# Recognition of an exposed strand surface on a desulfoferrodoxin domain

An exposed β-sheet surface poses a mixed chemical problem: its backbone groups need hydrogen-bond partners, its hydrophobic side chains favor burial, and the charged residues between them must stay solvated or be paired. Such a site was presented here to a nanobody by a desulfoferrodoxin ferrous iron-binding domain-containing protein from Candidatus Portnoybacteria. All structures and effects on binding are a model's predictions, presumably reasonable guesses, and none was measured.

Target sequence: MLISFPENPEKLTAFEKMHIPAVWLLGSQIKVTVGEKPHLMMPNHFIEWIELYDGEECLARVELRPQQKAEFIVDIGGRVGYFKARALCSQHGLWQSGWR

Starting nanobody: QVQLQESGGGTVQPGGSLKLSCSAAPEGIISKLDMGWFRQAPGQEREFVAGIDKSGRATYYADSVKGRFTISRDNAMNAVYLQMNSVKAEDTAVYYCAADNKGYISLSAGDYDYWGQGTQVTVSS

Folding the sequences together gives this model.
């Protein structure tokens, strides 16, 4: 499965803003939303799952259902790392954030 | 063989609080499980309430309970809890704890391998 990346990380298209996970560091927690612009969560078109990584280590994953928000909160405590998120859209494939 | 037993159900007034427990066997098993709370009102499908992964890092709450309910785990007590605050009439249901060992939270009841028998929560009007 091919991972989609932004064409220009400094200037996302509207389509990319809905699919590329946004990673927010909030004290001891990370919130991931898909995306910066909320994605549809309908039975035949929704974000199927969200994963959070520190480097190559998957810290957490949530399997979602339609009609639920495409978001995820992970407590990282005092961990210092290089975080990224991945999300799978049922129609538009796998998307990944930049590093945070 | 994982066994789950809910407790703590009962009658509570609107706006009140109640704490549900999910105890597991064999001893020590909770640390290896992802856990979820589901509920079912008469004539309704089982609906996801809250989940916590086996690491305890990740939680997820259904929108209808966010800010009011808190899921937690206590590996030493081999249990998972659901703290229910500011309860409403629509929280009346049989509450079930559920578990699997896949390492992530799922909002789908069908993804869970182990289930308790349920505990009734009734919010009196």
């Amino acid at each position: 499965m091919l991972i989609s990346f932004p064409e220009n990380p400094e200037k996302l298209t509207a389509f990319e803003k809905m699919h590329i996970p946004a990673v927010w560091l909030l004290g001891s927690q990370i919130k991931v939303t898909v995306g910066e612009k909320p994605h549809l969560m309908m039975p035949n078109h929704f974000i199927e799952w969200i994963e959070l990584y520190d480097g190559e280590e998957c810290l957490a994953r949530v399997e979602l259902r339609p009609q639920q928000k495409a978001e995820f909160i992970v407590d990282i405590g005092g961990r210092v790392g290089y975080f990224k998120a991945r999300a799978l859209c049922s129609q538009h494939g796998l998307w990944q954030s930049g590093w945070r | 063989q994982v066994q789950l037993q809910e407790s703590g159900g009962g009658t509570v007034q609107p706006g009140g609080s109640l704490k549900l427990s999910c105890s597991a066997a064999p001893e020590g098993i909770i640390s290896k499980l992802d856990m979820g709370w589901f509920r079912q009102a008469p004539g309704q499908e089982r609906e996801f309430v809250a989940g916590i992964d086996k690491s305890g890092r990740a939680t997820y709450y259904a929108d209808s309970v966010k800010g009011r309910f808190t899921i937690s785990r206590d590996n030493a007590m081999n249990a998972v809890y659901l703290q229910m605050n500011s309860v409403k009439a629509e929280d009346t249901a049989v509450y079930y704890c559920a578990a699997d060992n896949k390492g992530y939270i799922s909002l789908s009841a069908g993804d869970y391998d182990y289930w308790g028998q349920g505990t009734q929560v009734t919010v009196s009007s």

Residues are numbered sequentially along each chain, without an antibody numbering scheme. The site comprised the target's strands L59–L64 and E71–D75 and nearby loops. The nanobody's CDR3 paired with the first strand, while CDR2 reached across both. Each variant was built on, and compared with, the current lead, initially the starting design.

## The strands beneath CDR2 and CDR3

The first variant combined A58F and Y60W in CDR2 and ranked far worse. In the lead, A58 lay against the target's F72, while Y60 covered target V62 and L64 and hydrogen-bonded to the backbone of K69. The variant could not be placed reliably, so the cost of the two larger side chains could not be apportioned.

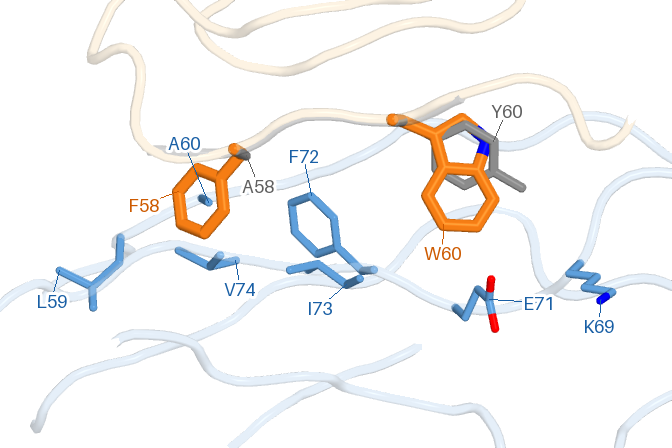
A58F and Y60W overlaid on the earlier pose near target K69 and F72, with old side chains gray, new ones orange and target residues blue. In every panel, a dashed line is a polar contact in that particular model; only those that persist from model to model count as bonds in the text.

With I105M and L107H in CDR3, predicted affinity fell sharply. I105 had formed backbone hydrogen bonds with target R61 and E63 and touched V62; L107 had extended the pairing at E63 and rested on L64, R65 and Q68. No dependable complex emerged. Both new residues retain the same backbone groups, so side-chain shape or polarity may have been responsible.

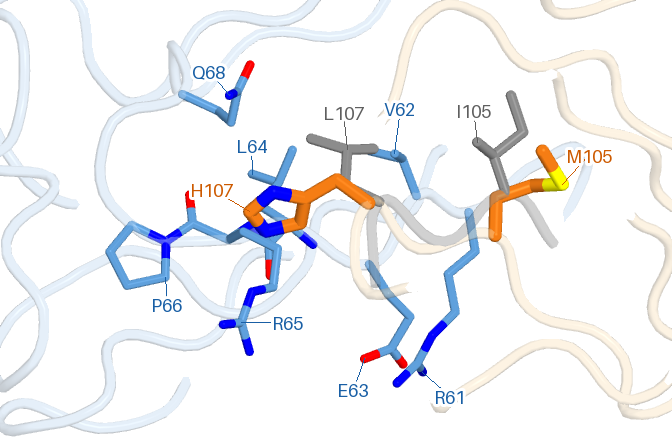
I105M and L107H overlaid on the earlier pose along target R61–R65.

Y60W together with S106N greatly underperformed in silico. S106 had only grazed target E63, whereas Y60 supplied both hydrophobic contact and a hydrogen bond. Tryptophan lacks the tyrosine hydroxyl, a plausible liability, but the pose was uncertain and the mutations were not separated.

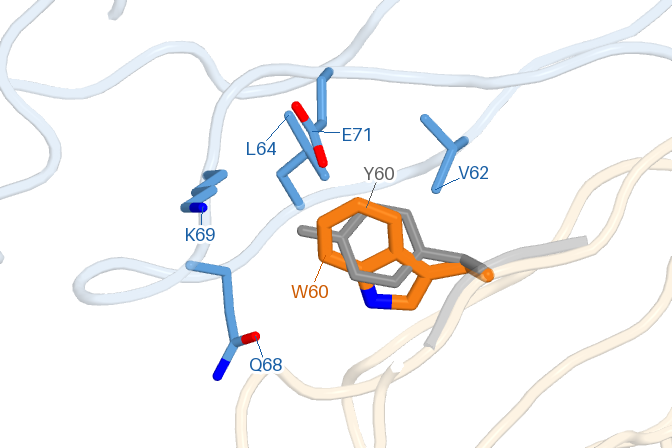
Y60W overlaid on the earlier pose beside target V62, L64 and K69.

The single mutation R57Y was predicted to weaken binding. The nanobody's R57 had hydrogen-bonded to the backbones of target L59 and D75 and leaned on V74, despite the nearby positive charge of R79. The variant had no trustworthy pose; arginine's reach and hydrogen bonding perhaps outweighed that repulsion.

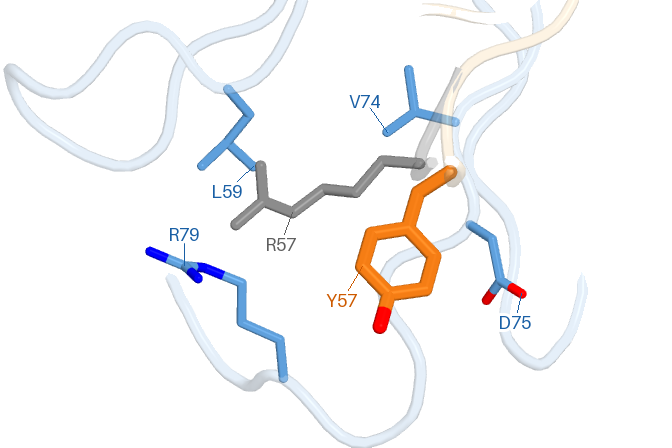
R57Y near target L59, V74, D75 and R79.

The modelled interaction became much weaker with D53F and I105Y. The nanobody's D53 had made only glancing contact with target L59 and A60, and I105 sat within the strand pairing. Aromatic rings might have crowded this region, although no reliable structure showed it.

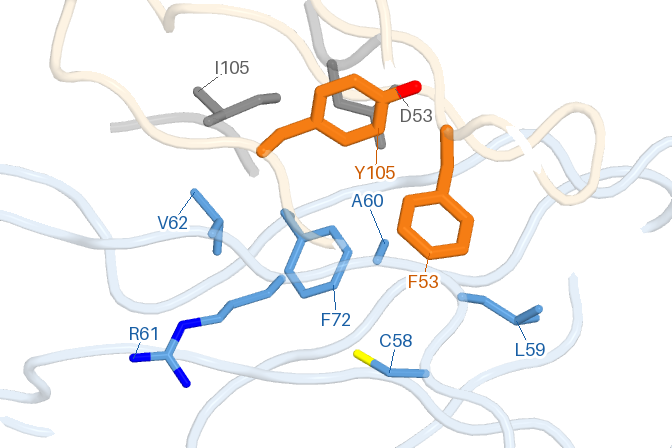
D53F and I105Y beside target L59–V62 and F72.

Y60S with Y104D also ranked far worse. The pair removed the rings covering target V62 and L64 on the CDR2 side and R61 and E63 on the CDR3 side. The binding mode became uncertain, consistent with a loss of buried surface.

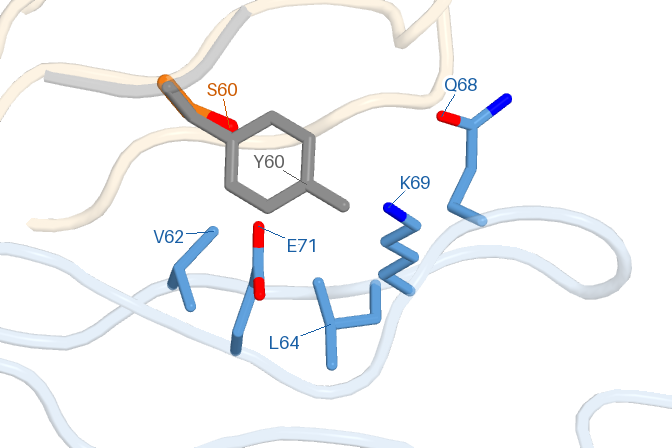
Y60S overlaid on the earlier pose near target V62, L64 and Q68.

Combining R57D and L107Y lowered predicted affinity substantially. Aspartate could in principle complement target R79, but is much shorter than the arginine that reached L59, and tyrosine is bulkier than the leucine beside target L64 and Q68. Without a settled pose, neither effect could be assessed.

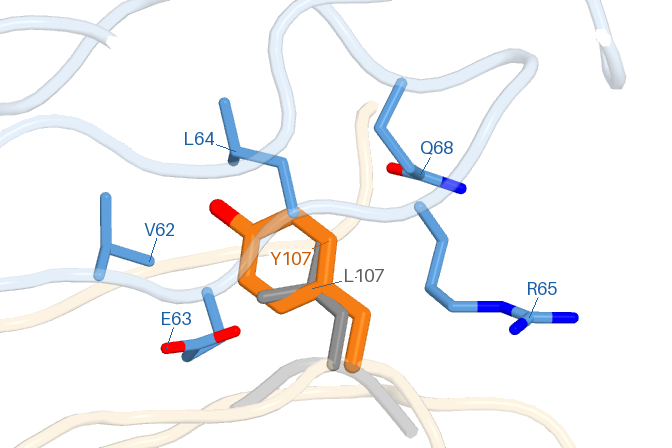
L107Y overlaid on the earlier pose near target L64, R65 and Q68.

A58L with N101R underperformed in silico. Leucine enlarged the small side chain facing target F72, while the nanobody's N101 had no persistent target contact. The variant was not placed with confidence, and the old contacts did not explain the decline.

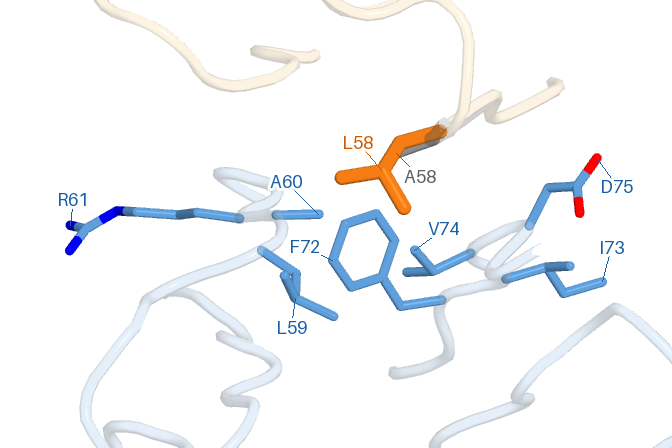
A58L overlaid on the earlier pose near target A60, F72 and V74.

I105L and S106Y together weakened the modelled interaction. One mutation moved the branch point of the side chain touching target V62; the other put a ring where serine had skimmed E63. Either might have disturbed the strand pairing, but no firm pose was obtained.

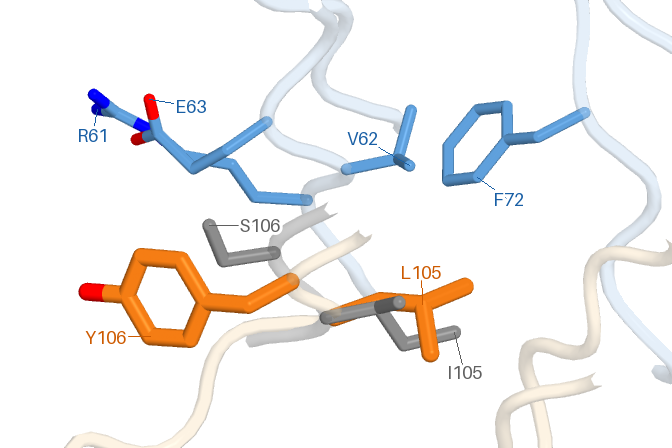
I105L and S106Y beside target R61, V62 and E63.

## The loop around target R65 and the adjoining strands

S108W ranked far better. Serine had offered a hydrogen bond to target R65, whereas tryptophan lay against F46, L64, R65 and P66 and hydrogen-bonded to the backbone of L64. The indole probably suited this patch because it could bury a broad nonpolar surface while still donating a hydrogen bond. This variant became the current lead.

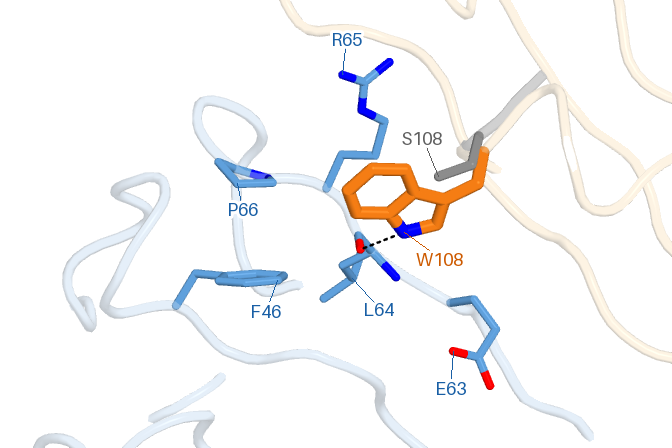
S108W among target F46, L64, R65 and P66.

When R57T was combined with the reversion W108S, predicted affinity dropped steeply. T57 kept the backbone bond to target D75 but lost the bond to L59, and S108 scarcely reached R65. The nanobody's S106 also lost its packing on target E63, which now had the like-charged D111 of the nanobody nearby. Losing the indole probably accounted for much of the decline, though threonine's share was unresolved.

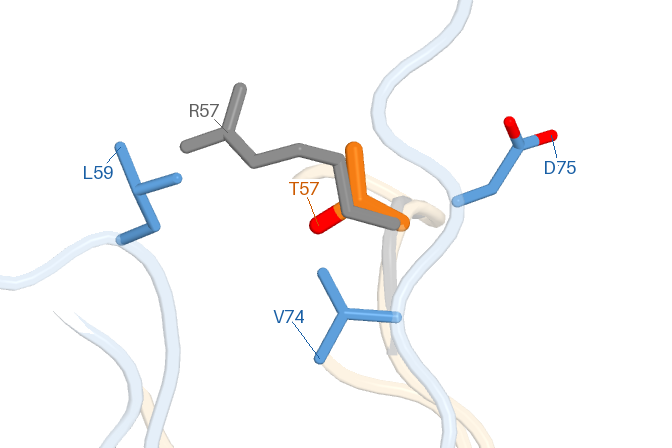
R57T near target L59, V74 and D75.

A58L alone, on the W108 lead, was predicted to weaken binding greatly. A58 had only lightly touched target A60 and F72–V74, which suggested room for a larger residue. The variant nevertheless lacked a reliable pose, a result these contacts did not explain.

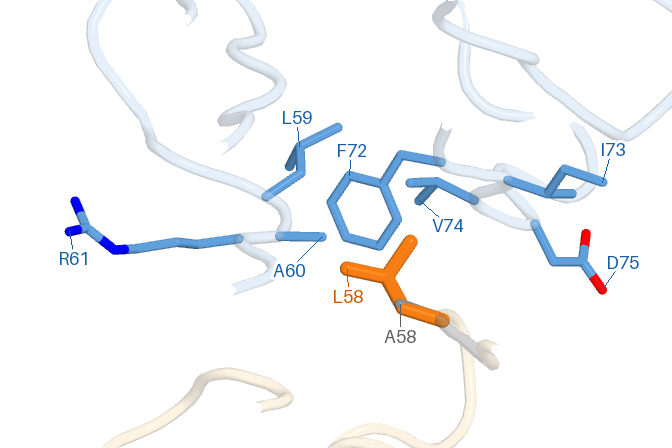
A58L overlaid on the earlier pose beside target A60 and F72–V74.

## The charged face at target R61 and E63

Y104D on its own ranked far worse, and no convincing complex was found. Tyrosine had lain across target R61 and E63. Aspartate presumably could not replace that flat cover, and repulsion from E63 may have offset any attraction to R61.

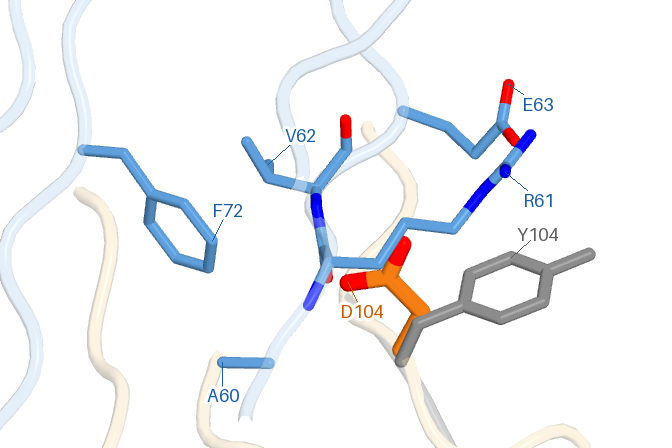
Y104D overlaid on the earlier pose near target R61 and E63.

D53V with S106E made the modelled interaction much weaker. D53 remained marginal at target L59 and A60, but S106 packed against target E63 in the current lead. Glutamate there would bring like charges together, a plausible cause, although the pose was unresolved and valine's effect was not isolated.

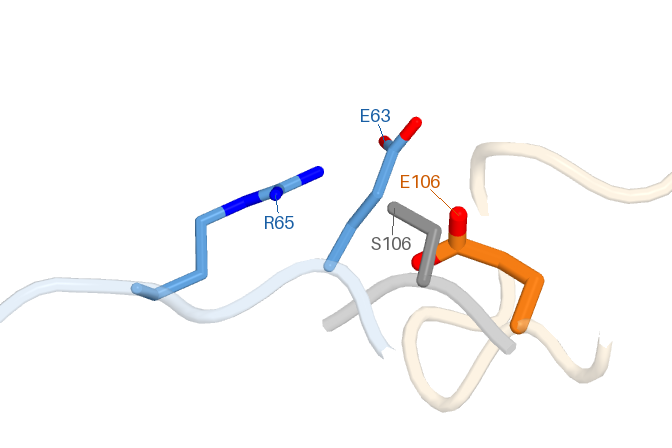
S106E near target E63 and R65.

A58L paired with D111R outperformed the current lead in silico. L58 nestled against target A60, V62, F72 and V74, and R111 formed a salt bridge with E63, where aspartate had made no lasting contact. Elsewhere, the nanobody's E45 paired with target R65, Y60 gained hydrogen bonds to target Q68 and the E71 backbone, and I105 lost its packing on target V62. Since A58L alone had been unfavorable, R111 made the difference, perhaps by stabilizing a pose that accommodated leucine. D111R was not tested alone, and both mutations were carried forward.

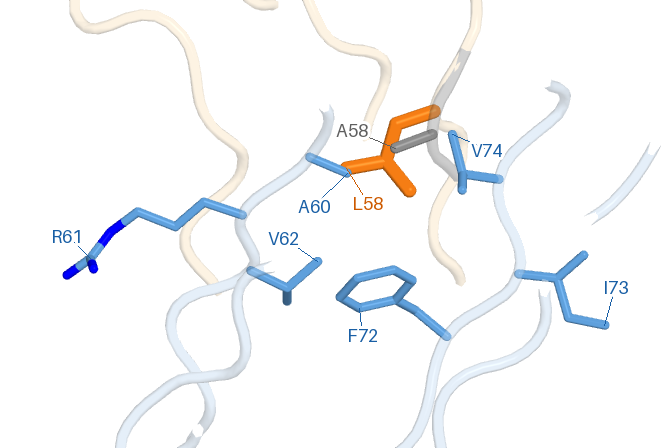
A58L among target A60, V62, F72 and V74.

With D100S and G110E, predicted affinity rose, and both were retained. Neither CDR3 position consistently touched the target before or after, so contacts did not explain the gain. An effect on loop conformation was possible.

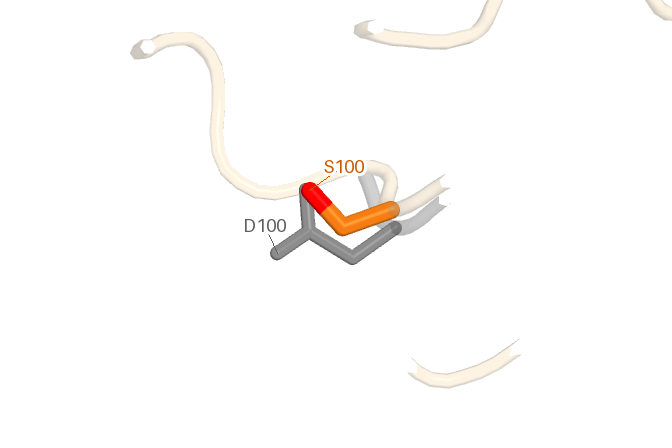
D100S, with no target residue close enough to be drawn.

## The interface as a whole

This last variant was the best overall. It carried A58L, D100S, S108W, G110E and D111R, ranked far better than the start, and had a confidently predicted interface.

Final nanobody: QVQLQESGGGTVQPGGSLKLSCSAAPEGIISKLDMGWFRQAPGQEREFVAGIDKSGRLTYYADSVKGRFTISRDNAMNAVYLQMNSVKAEDTAVYYCAASNKGYISLWAERYDYWGQGTQVTVSS

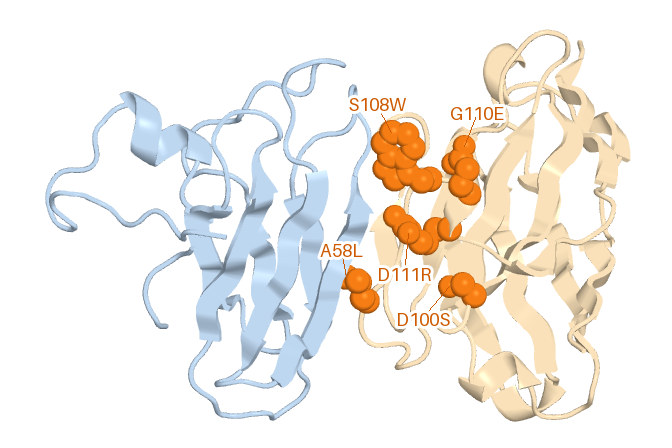
The final complex, with the target pale blue, the nanobody pale orange and side chains differing from the start as orange spheres.

The predictions favored a binder whose CDR3 paired its backbone with target R61 and E63 through I105 and L107, flanked by aromatic residues: Y104 over R61 and E63, and W108 against F46, L64 and R65. Around target E63, they favored a small hydrogen-bonding residue at binder position 106 and a positive charge at 111.

In CDR2, the preferred residues were arginine at 57 beside target D75, tyrosine at 60 over V62 and L64, and leucine at 58 against A60, F72 and V74, the last only in the company of R111. The framework added hydrogen bonds from Y61 and D63 to target Q68 and a salt bridge from K66 to target E71.

The predictions argued against acidic side chains facing target E63, the loss of either flanking aromatic residue, and tyrosine at binder position 57. Replacements at binder positions 53, 60, 105, 106 and 107 also accompanied poorer rankings, but were tested only in pairs and warrant more tentative avoidance.